Mutating a minibinder against a bacterial cyclic nucleotide-binding domain

The target is a bacterial protein containing a cyclic nucleotide-binding domain, and the sequence used may cover only part of it. Its site consists mainly of loops, faced by two helices of an 86-residue minibinder.

Target sequence: MGADTFFAYVVGFPSEERAIMGFQNPRRSLAMPHEDTMFIKSHVDVLSFMDPEQLRKITPDIEHSTYQKGSPVIFKGEITEGFYIVKKGSAEAIRKAGETATLKTGDFFGEISLIEEIGSVETVKALEDGTEILVIPHESFETLTNAFPLILKGLKDAIAKRKAEKK

Starting binder: SRERNERIERILQEAIAVLNRHPNPTSDEVKRVVERQIRMLRRHPGGVEAFREFVESFIDYLKRDHPDNEDVRAVVALLEQILALL

Folding the sequences together gives this model.
């Protein structure tokens, strides 16, 4: 039984489980503040106005998760744990009555649940293997929007625009 | 109500206990979703209003993707008990 992998509460795992745990230890391999800062500036419009130094205050908190094709990221009705961003790959948002939208690099989701304190309006599933999702944890997101109310305004505008648009 | 949320949380904790009996990648994934719900209901007690939709969506996923997993079937039965409270 390996003695590494879980930081605070877990003893190690057998070699087979160690490989799985090592591959899926999201908090360590994903805390790349410079890379995440550059990505957000380049791809995430509602956050791109922030100075890189301001973004680096939250990028250590960002969680990275990788999904297989078809794997659910969040379920409709779910109160989400944070603000989700597609970093790599693609995902599909599935709403009521089969309405769908494709989420690509830089697109975000889960914001309605955080802002309006309701369940997610959509199920989000990865569309391809290796889809990578960033999550800004709820507490970090609240700190960010409290410090920069313009972010909240931009998110509300984006929500309204998405509801008005058709494919 | 507070009392309904407490009953829901107790059922979710029982689901975690079921999933801990045979640890594997499937049970770990399902357990992560359940644990997330416990945390979020504690943080946002009013979120229960959307919870029916989540429970229905989660049951559908579990039945589709893991129909033959005995522990998952037990979790589905527990989730159906939650629907009866909603």
């Amino acid at each position: 039984m390996g003695a590494d992998t879980f930081f605070a509460y877990v003893v190690g795992f057998p070699s087979e489980e160690r490989a799985i745990m090592g591959f899926q230890n999201p908090r360590r391999s994903l805390a790349m503040p410079h890379e995440d800062t550059m990505f957000i500036k380049s791809h995430v419009d509602v956050l791109s106005f922030m100075d890189p130094e301001q973004l680096r205050k939250i990028t250590p908190d960002i969680e990275h998760s990788t999904y297989q094709k078809g794997s659910p990221v969040i379920f409709k009705g779910e109160i989400t744990e944070g603000f989700y961003i597609v970093k790599k790959g693609s995902a599909e948002a599935i709403r009521k009555a089969g309405e769908t939208a494709t989420l690509k690099t830089g697109d975000f989701f889960g914001e309605i649940s955080l802002i309006e304190e309701i369940g997610s309006v959509e199920t989000v599933k990865a569309l391809e293997d290796g889809t990578e999702i960033l999550v800004i944890p709820h507490e970090s997101f609240e700190t960010l929007t409290n410090a920069f109310p313009l972010i909240l305004k931009g998110l509300k505008d984006a929500i309204a625009k998405r509801k008005a648009e058709k494919k | 109500s507070r009392e309904r949320n407490e009953r829901i949380e107790r059922i979710l904790q029982e689901a975690i206990a079921v999933l801990n009996r045979h640890p594997n990648p499937t049970s770990d994934e399902v357990k992560r979703v359940v644990e997330r719900q416990i945390r979020m209901l504690r943080r946002h007690p009013g979120g229960v209003e959307a919870f029916r939709e989540f429970v229905e969506s989660f049951i559908d996923y579990l039945k589709r993707d893991h129909p033959d997993n005995e522990d998952v079937r037990a979790v589905v039965a527990l989730l159906e008990q939650i629907l009866a409270l909603l």

The site centres on target Pro72 to Glu81, a stretch mixing hydrophobic and charged side chains. All structures and binding effects described here are computed predictions, not measurements. Each trial mutates the best binder so far, called the parent, and is compared with it.

The first trial combines Arg36→His and Ser57→Tyr. Binder Arg36 forms a salt bridge with target Glu78 and rests against Glu81, while Ser57 touches target Phe75. Computed binding goes down sharply. No reliable pose emerges; a lost salt bridge or crowding by tyrosine could be responsible.

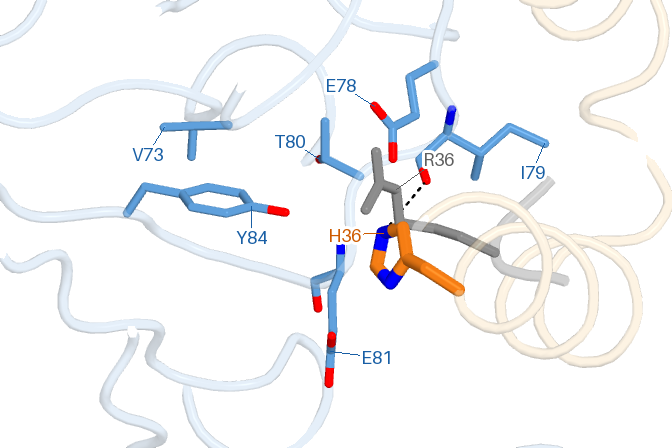
Binder Arg36→His near target Val73, Glu78 and Glu81, with the old side chain gray, the new one orange and target residues blue. These views use one predicted model apiece and draw its polar contacts as dashes; the text goes by what most predictions agree on, which may be fewer bonds.

Gly47→Gln alters a binder loop residue that only grazes target Ile79. Predicted affinity is higher, and this design becomes the parent. Gln47 packs against Ile79 and hydrogen-bonds to the backbone of target Glu117. Binder Ala50 also reaches Ile79, while Arg43 loses its salt bridge to target Glu139. The gain probably comes from covering a hydrophobic surface that glycine leaves open.

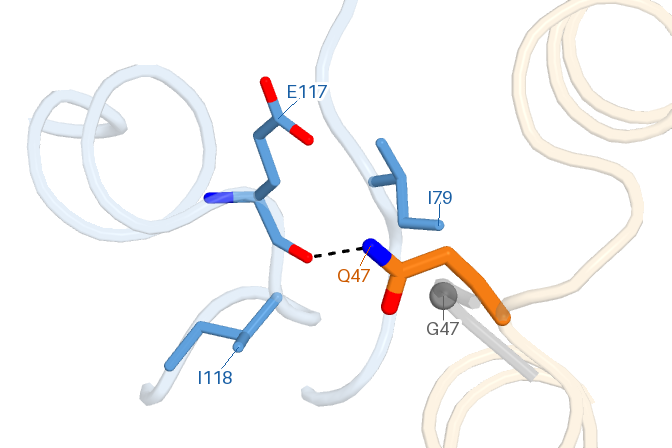
Binder Gly47→Gln with target Ile79, Glu117 and Ile118.

Next come Phe51→Met and Glu53→Asn in the binder's third helix. Phe51 brushes target Gly77; Glu53 lies against Gly77 and Lys76, forming a salt bridge with the latter. The modelled interface deteriorates greatly. The binder shifts, Met51 makes no lasting contact and Asn53 scarcely reaches either residue. Losing the charge pair may matter, but the two effects cannot be separated.

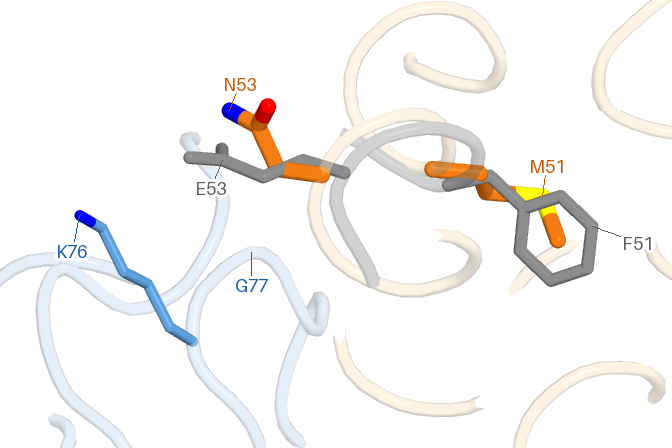
Binder Phe51→Met and Glu53→Asn with target Lys76 and Gly77.

Glu29→Arg reverses a charge in the second helix, where the glutamate skims target Ser71 and Pro72. The result is a much poorer predicted binder. Arg29 only grazes target Tyr67 and Pro72, and in the altered pose binder Glu53 no longer packs against Lys76 and Gly77. Repulsion from nearby target Arg27 is one possible cause.

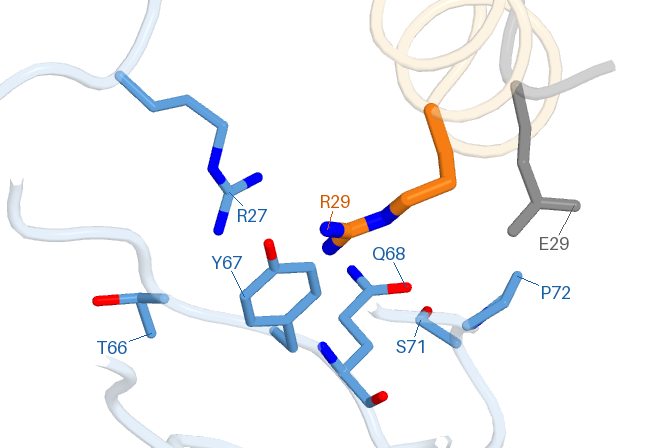
Binder Glu29→Arg with target residues including Arg27, Tyr67, Ser71 and Pro72.

Phe51→Leu replaces the ring that brushes target Gly77. Computed binding goes down. Leucine, like methionine, makes no lasting target contact. So small a contact change explains little; the ring may instead support the binder's own fold.

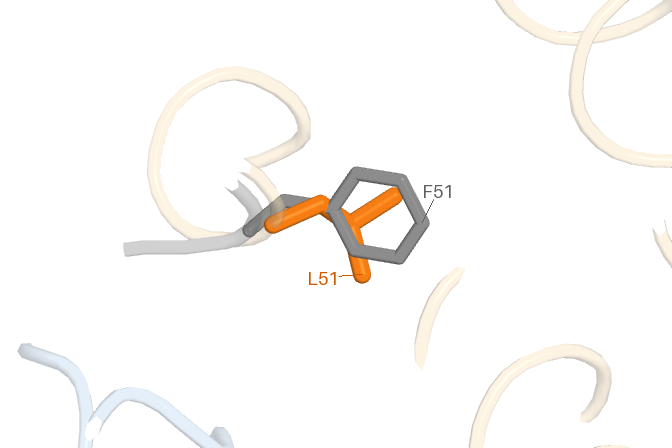
Binder Phe51→Leu, with no target residue close enough to be drawn.

Glu53→Arg and Tyr61→Met change the binder's partner for target Lys76 and a ring lying on target Pro72 and Phe75. The pair is predicted to be severely damaging. The binder finds no dependable placement. Arginine would face a like charge and methionine lacks a flat face, so either could contribute.

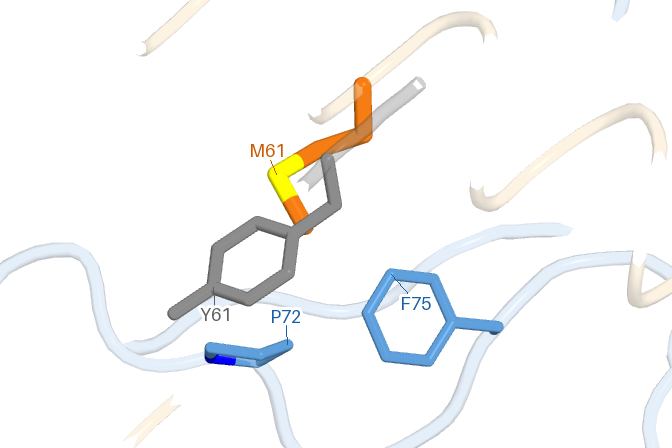
Binder Tyr61→Met with target Pro72 and Phe75.

Phe58→Tyr adds a hydroxyl to a binder ring packed against target Phe75. Predicted affinity is far lower. Tyr58 keeps that contact, but the pose moves, parting binder Val33 from Phe75 and Glu53 from target Gly77. This hydrophobic cluster seems sensitive to the exact shape of its members.

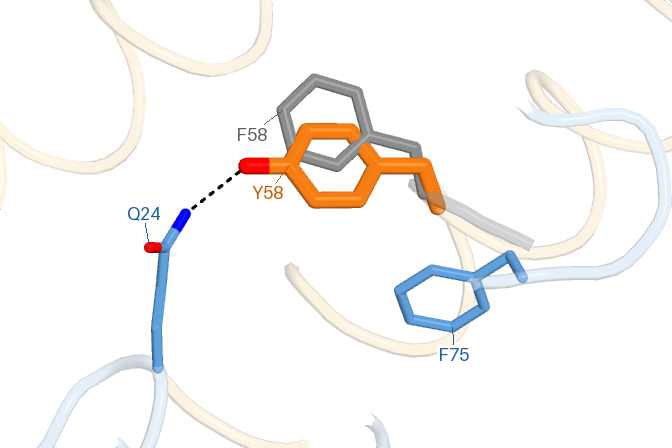
Binder Phe58→Tyr with target Gln24 and Phe75, the old binder overlaid on the new pose.

Glu35→Val and Arg43→Leu replace second-helix residues that have no consistent target contact in the parent. Together they are predicted to be tolerated, with no gain, so the parent stays. The pose shifts, Val35 skims target Val11, Gly12 and Phe13, and Leu43 remains out of contact. Neither position appears to carry much of this interface.

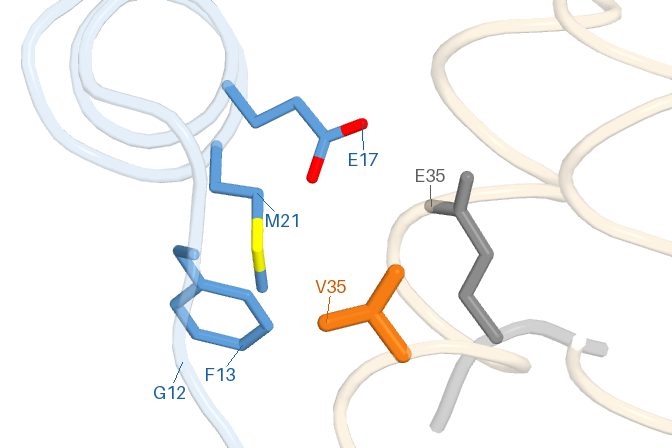
Binder Glu35→Val with target Gly12, Phe13, Glu17 and Met21.

Arg39→Lys shortens the binder side chain that forms a salt bridge with target Glu81. Computed binding is essentially unchanged, and the mutation is not kept. Lys39 hardly reaches Glu81, and binder Arg64 approaches the like charge of target Lys125. This particular bridge seems dispensable, at least while a positive charge remains.

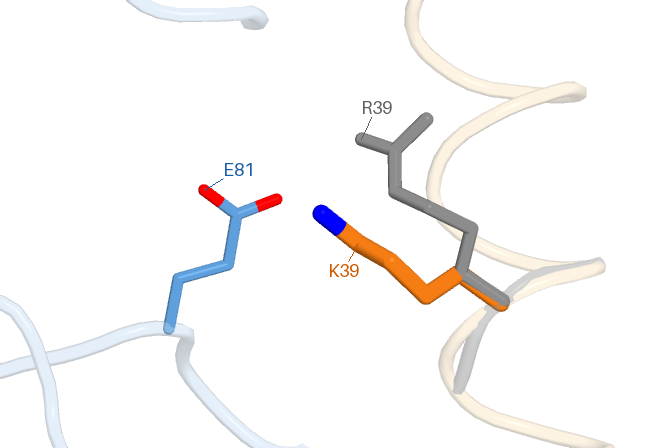
Binder Arg39→Lys with target Glu81, the old binder overlaid on the new pose.

Tyr61→Met is now tried alone, replacing the ring that spans target Pro72 and Phe75. The modelled interface deteriorates markedly. Met61 holds Phe75 but loses Pro72, suggesting that a broad aromatic face is needed to cover both. This mutation could account for much of the earlier loss alongside Glu53→Arg.

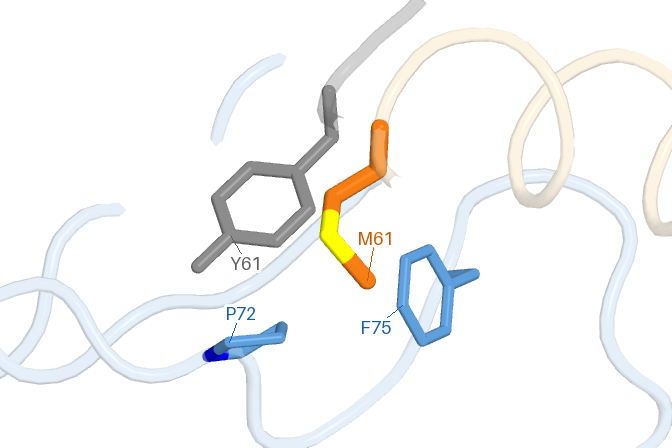
Binder Tyr61→Met with target Pro72 and Phe75.

Another trial pairs Glu35→Arg with Arg36→Phe. Binder Glu35 has no regular partner, whereas Arg36 hydrogen-bonds to the backbone of target Val73, bridges to Glu78 and touches Glu81. Predicted affinity is about level, and the parent stands. Arg35 finds no partner and Phe36 only grazes Glu78. The binder resettles, shedding several contacts while its Met40 meets Glu78 and its Arg43 pairs with Glu81, which may compensate.

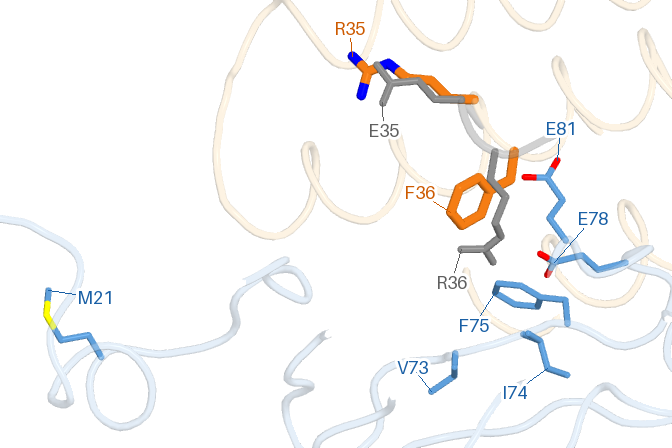
Binder Glu35→Arg and Arg36→Phe with target residues including Val73, Glu78 and Glu81.

Ala50→Glu and Tyr61→Phe alter third-helix residues that rest on target Ile79 and on target Pro72 and Phe75, respectively. This design is a poorer predicted binder. Phe61 preserves both contacts, while Glu50 gives up Ile79 and skims target Gly77 and Glu117 to Gly119. An acid beside Glu117 is a plausible cause, though the missing hydroxyl may also count.

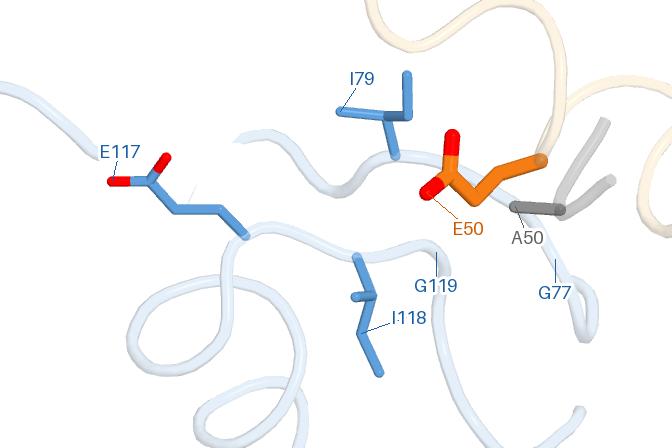
Binder Ala50→Glu with target Gly77, Ile79, Glu117, Ile118 and Gly119.

Glu29→Asp comes with Phe54→Tyr. Binder Glu29 lightly touches target Ser71 and Pro72, and Phe54 lies across target Phe75, Gly77 and Glu78. The modelled interface improves, and both mutations pass into the new parent. Asp29 has no lasting contact; Tyr54 keeps the ring's packing and adds a hydrogen bond to Glu78, while binder Gln37 loses its own. Binder Met40 moves from target Glu81 to Glu78, and Arg36 also leaves Glu81. A hydroxyl held by a rigid ring suits a carboxylate, but neither mutation is isolated here.

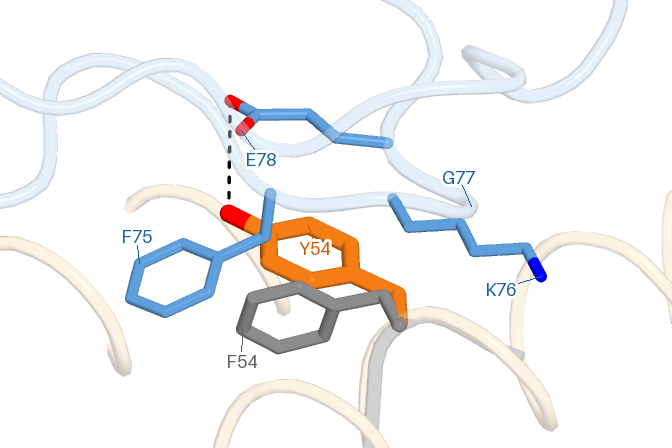
Binder Phe54→Tyr with target Phe75, Lys76, Gly77 and Glu78.

Gln47→Asn shortens the loop residue that covers target Ile79 and bonds to the Glu117 backbone. Computed binding holds roughly steady, and glutamine is retained. In a shifted pose, Asn47 keeps the packing without the hydrogen bond, and binder Arg32 moves away from the like charge of target Arg27. Covering Ile79 therefore seems the more important role.

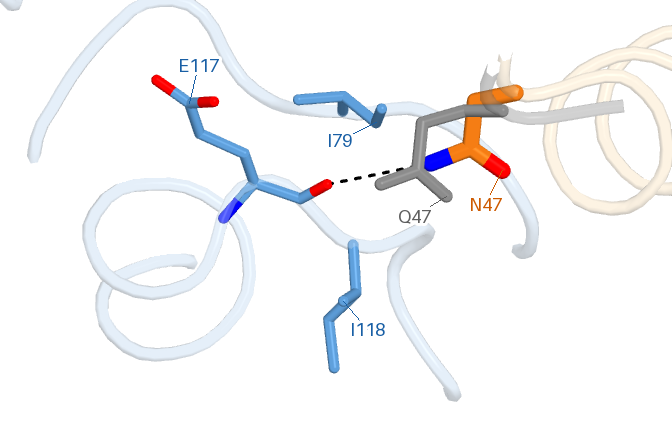
Binder Gln47→Asn with target Ile79, Glu117 and Ile118.

Phe58→Leu puts a branched side chain in place of a binder ring on target Phe75. It is predicted to be very damaging. Leu58 still touches Phe75, but the binder moves: its Asp29 gains target Ser71 and Pro72, while Met40 leaves Glu78 and Gln47 loses its hydrogen bond. As with tyrosine, contact alone is insufficient, and phenylalanine's shape probably sets the pose.

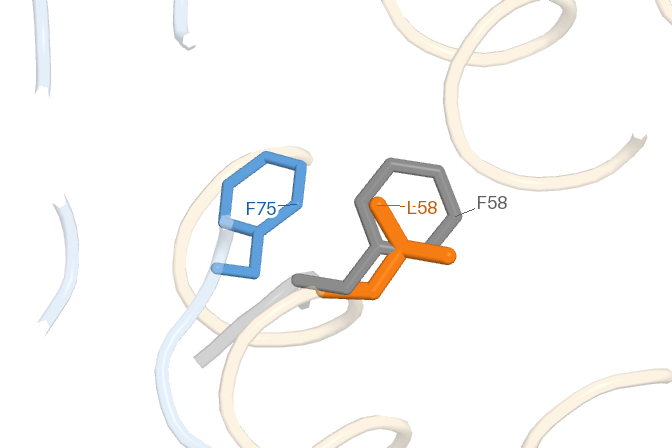
Binder Phe58→Leu with target Phe75.

Arg39→Ser and Gln47→Arg change the binder residues that engage target Glu81 and target Ile79 and Glu117, respectively. Predicted affinity is lower. The pose shifts and Ser39 loses contact, while Arg47 keeps glutamine's interactions and adds a salt bridge to Glu117. Removing the positive charge near Glu81 may outweigh that addition, though arginine could have a cost of its own.

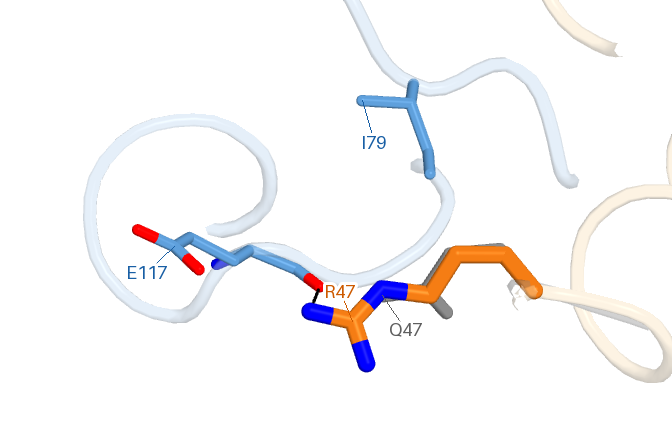
Binder Gln47→Arg with target Ile79 and Glu117, the old binder overlaid on the new pose.

Gln47→Gly and Tyr54→Phe restore two starting residues. Binder Gln47 contacts target Ile79 and Glu117, and Tyr54 spans Phe75, Gly77 and Glu78. Computed binding goes down steeply. The binder moves, Gly47 is out of contact, and Phe54 packs without a hydrogen bond, although binder Gln37 regains its bond to Glu78. Since Asp29 remains, it appears unable to sustain the earlier gains alone.

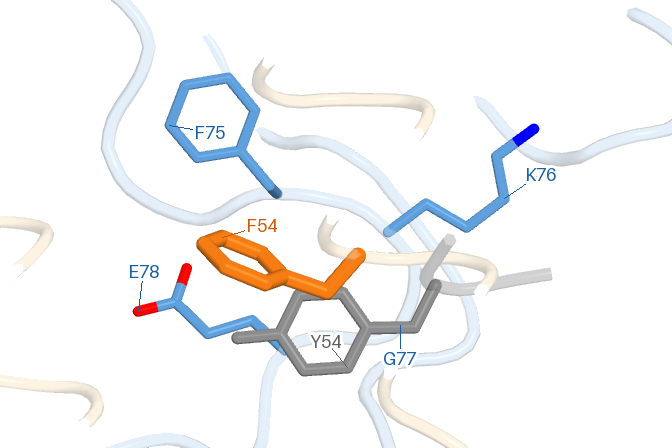
Binder Tyr54→Phe with target Phe75, Lys76, Gly77 and Glu78.

Ser57→Asn enlarges a binder residue that touches target Phe75 and hydrogen-bonds to the Lys76 backbone. The modelled interface deteriorates. Asn57 keeps both interactions, but the pose changes and binder Gln47 loses its hydrogen bond. The contacts do not fully explain this; there may be room only for a small side chain.

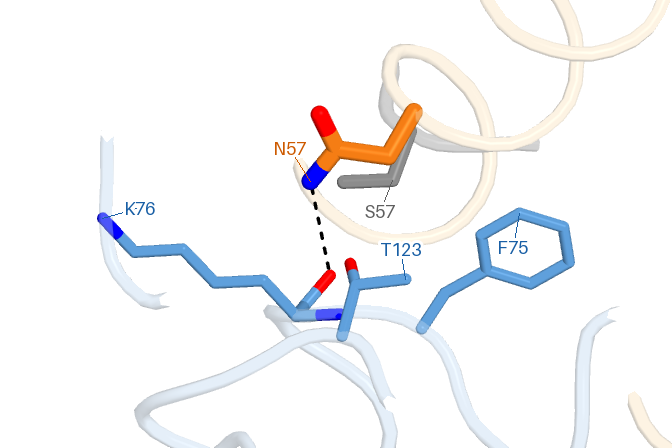
Binder Ser57→Asn with target Phe75, Lys76 and Thr123.

The best design overall carries Glu29→Asp, Gly47→Gln and Phe54→Tyr. It is a far better predicted binder than the start, and its interface is modelled with confidence.

Final binder: SRERNERIERILQEAIAVLNRHPNPTSDDVKRVVERQIRMLRRHPGQVEAFREYVESFIDYLKRDHPDNEDVRAVVALLEQILALL

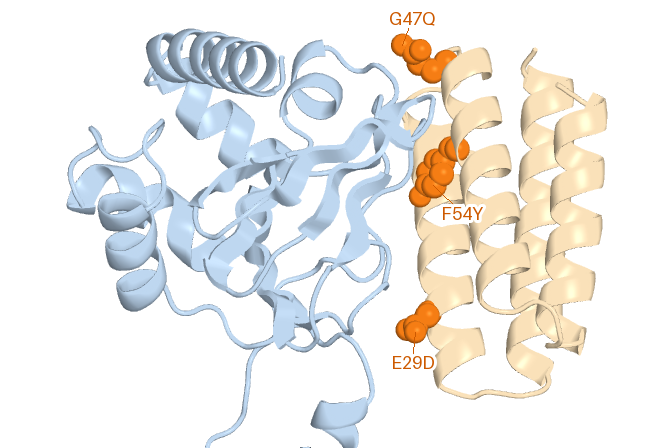
The final complex, with the target pale blue, the binder pale orange and side chains that differ from the start as orange spheres.

The predictions favor a closely fitted cluster around target Phe75: binder Val33, phenylalanine at 58, a small serine at 57 that also bonds to the Lys76 backbone, and an aromatic ring at 61 that reaches Pro72. Beside it, they favor covering target Ile79 with glutamine or asparagine at 47, next to binder Met40 and His44. Tyrosine at 54, bonded to target Glu78, is favored in combination with aspartate at 29. Positive side chains at 36 and 39 complement target Glu78 and Glu81, although their individual salt bridges seem replaceable.

The predictions argue against leucine or tyrosine at binder position 58, methionine at 61, a larger residue at 57, arginine at 29 and loss of the ring at 51. On weaker evidence from paired mutations, they also favor keeping an acid at 53, opposite target Lys76, and avoiding one at 50, near target Glu117.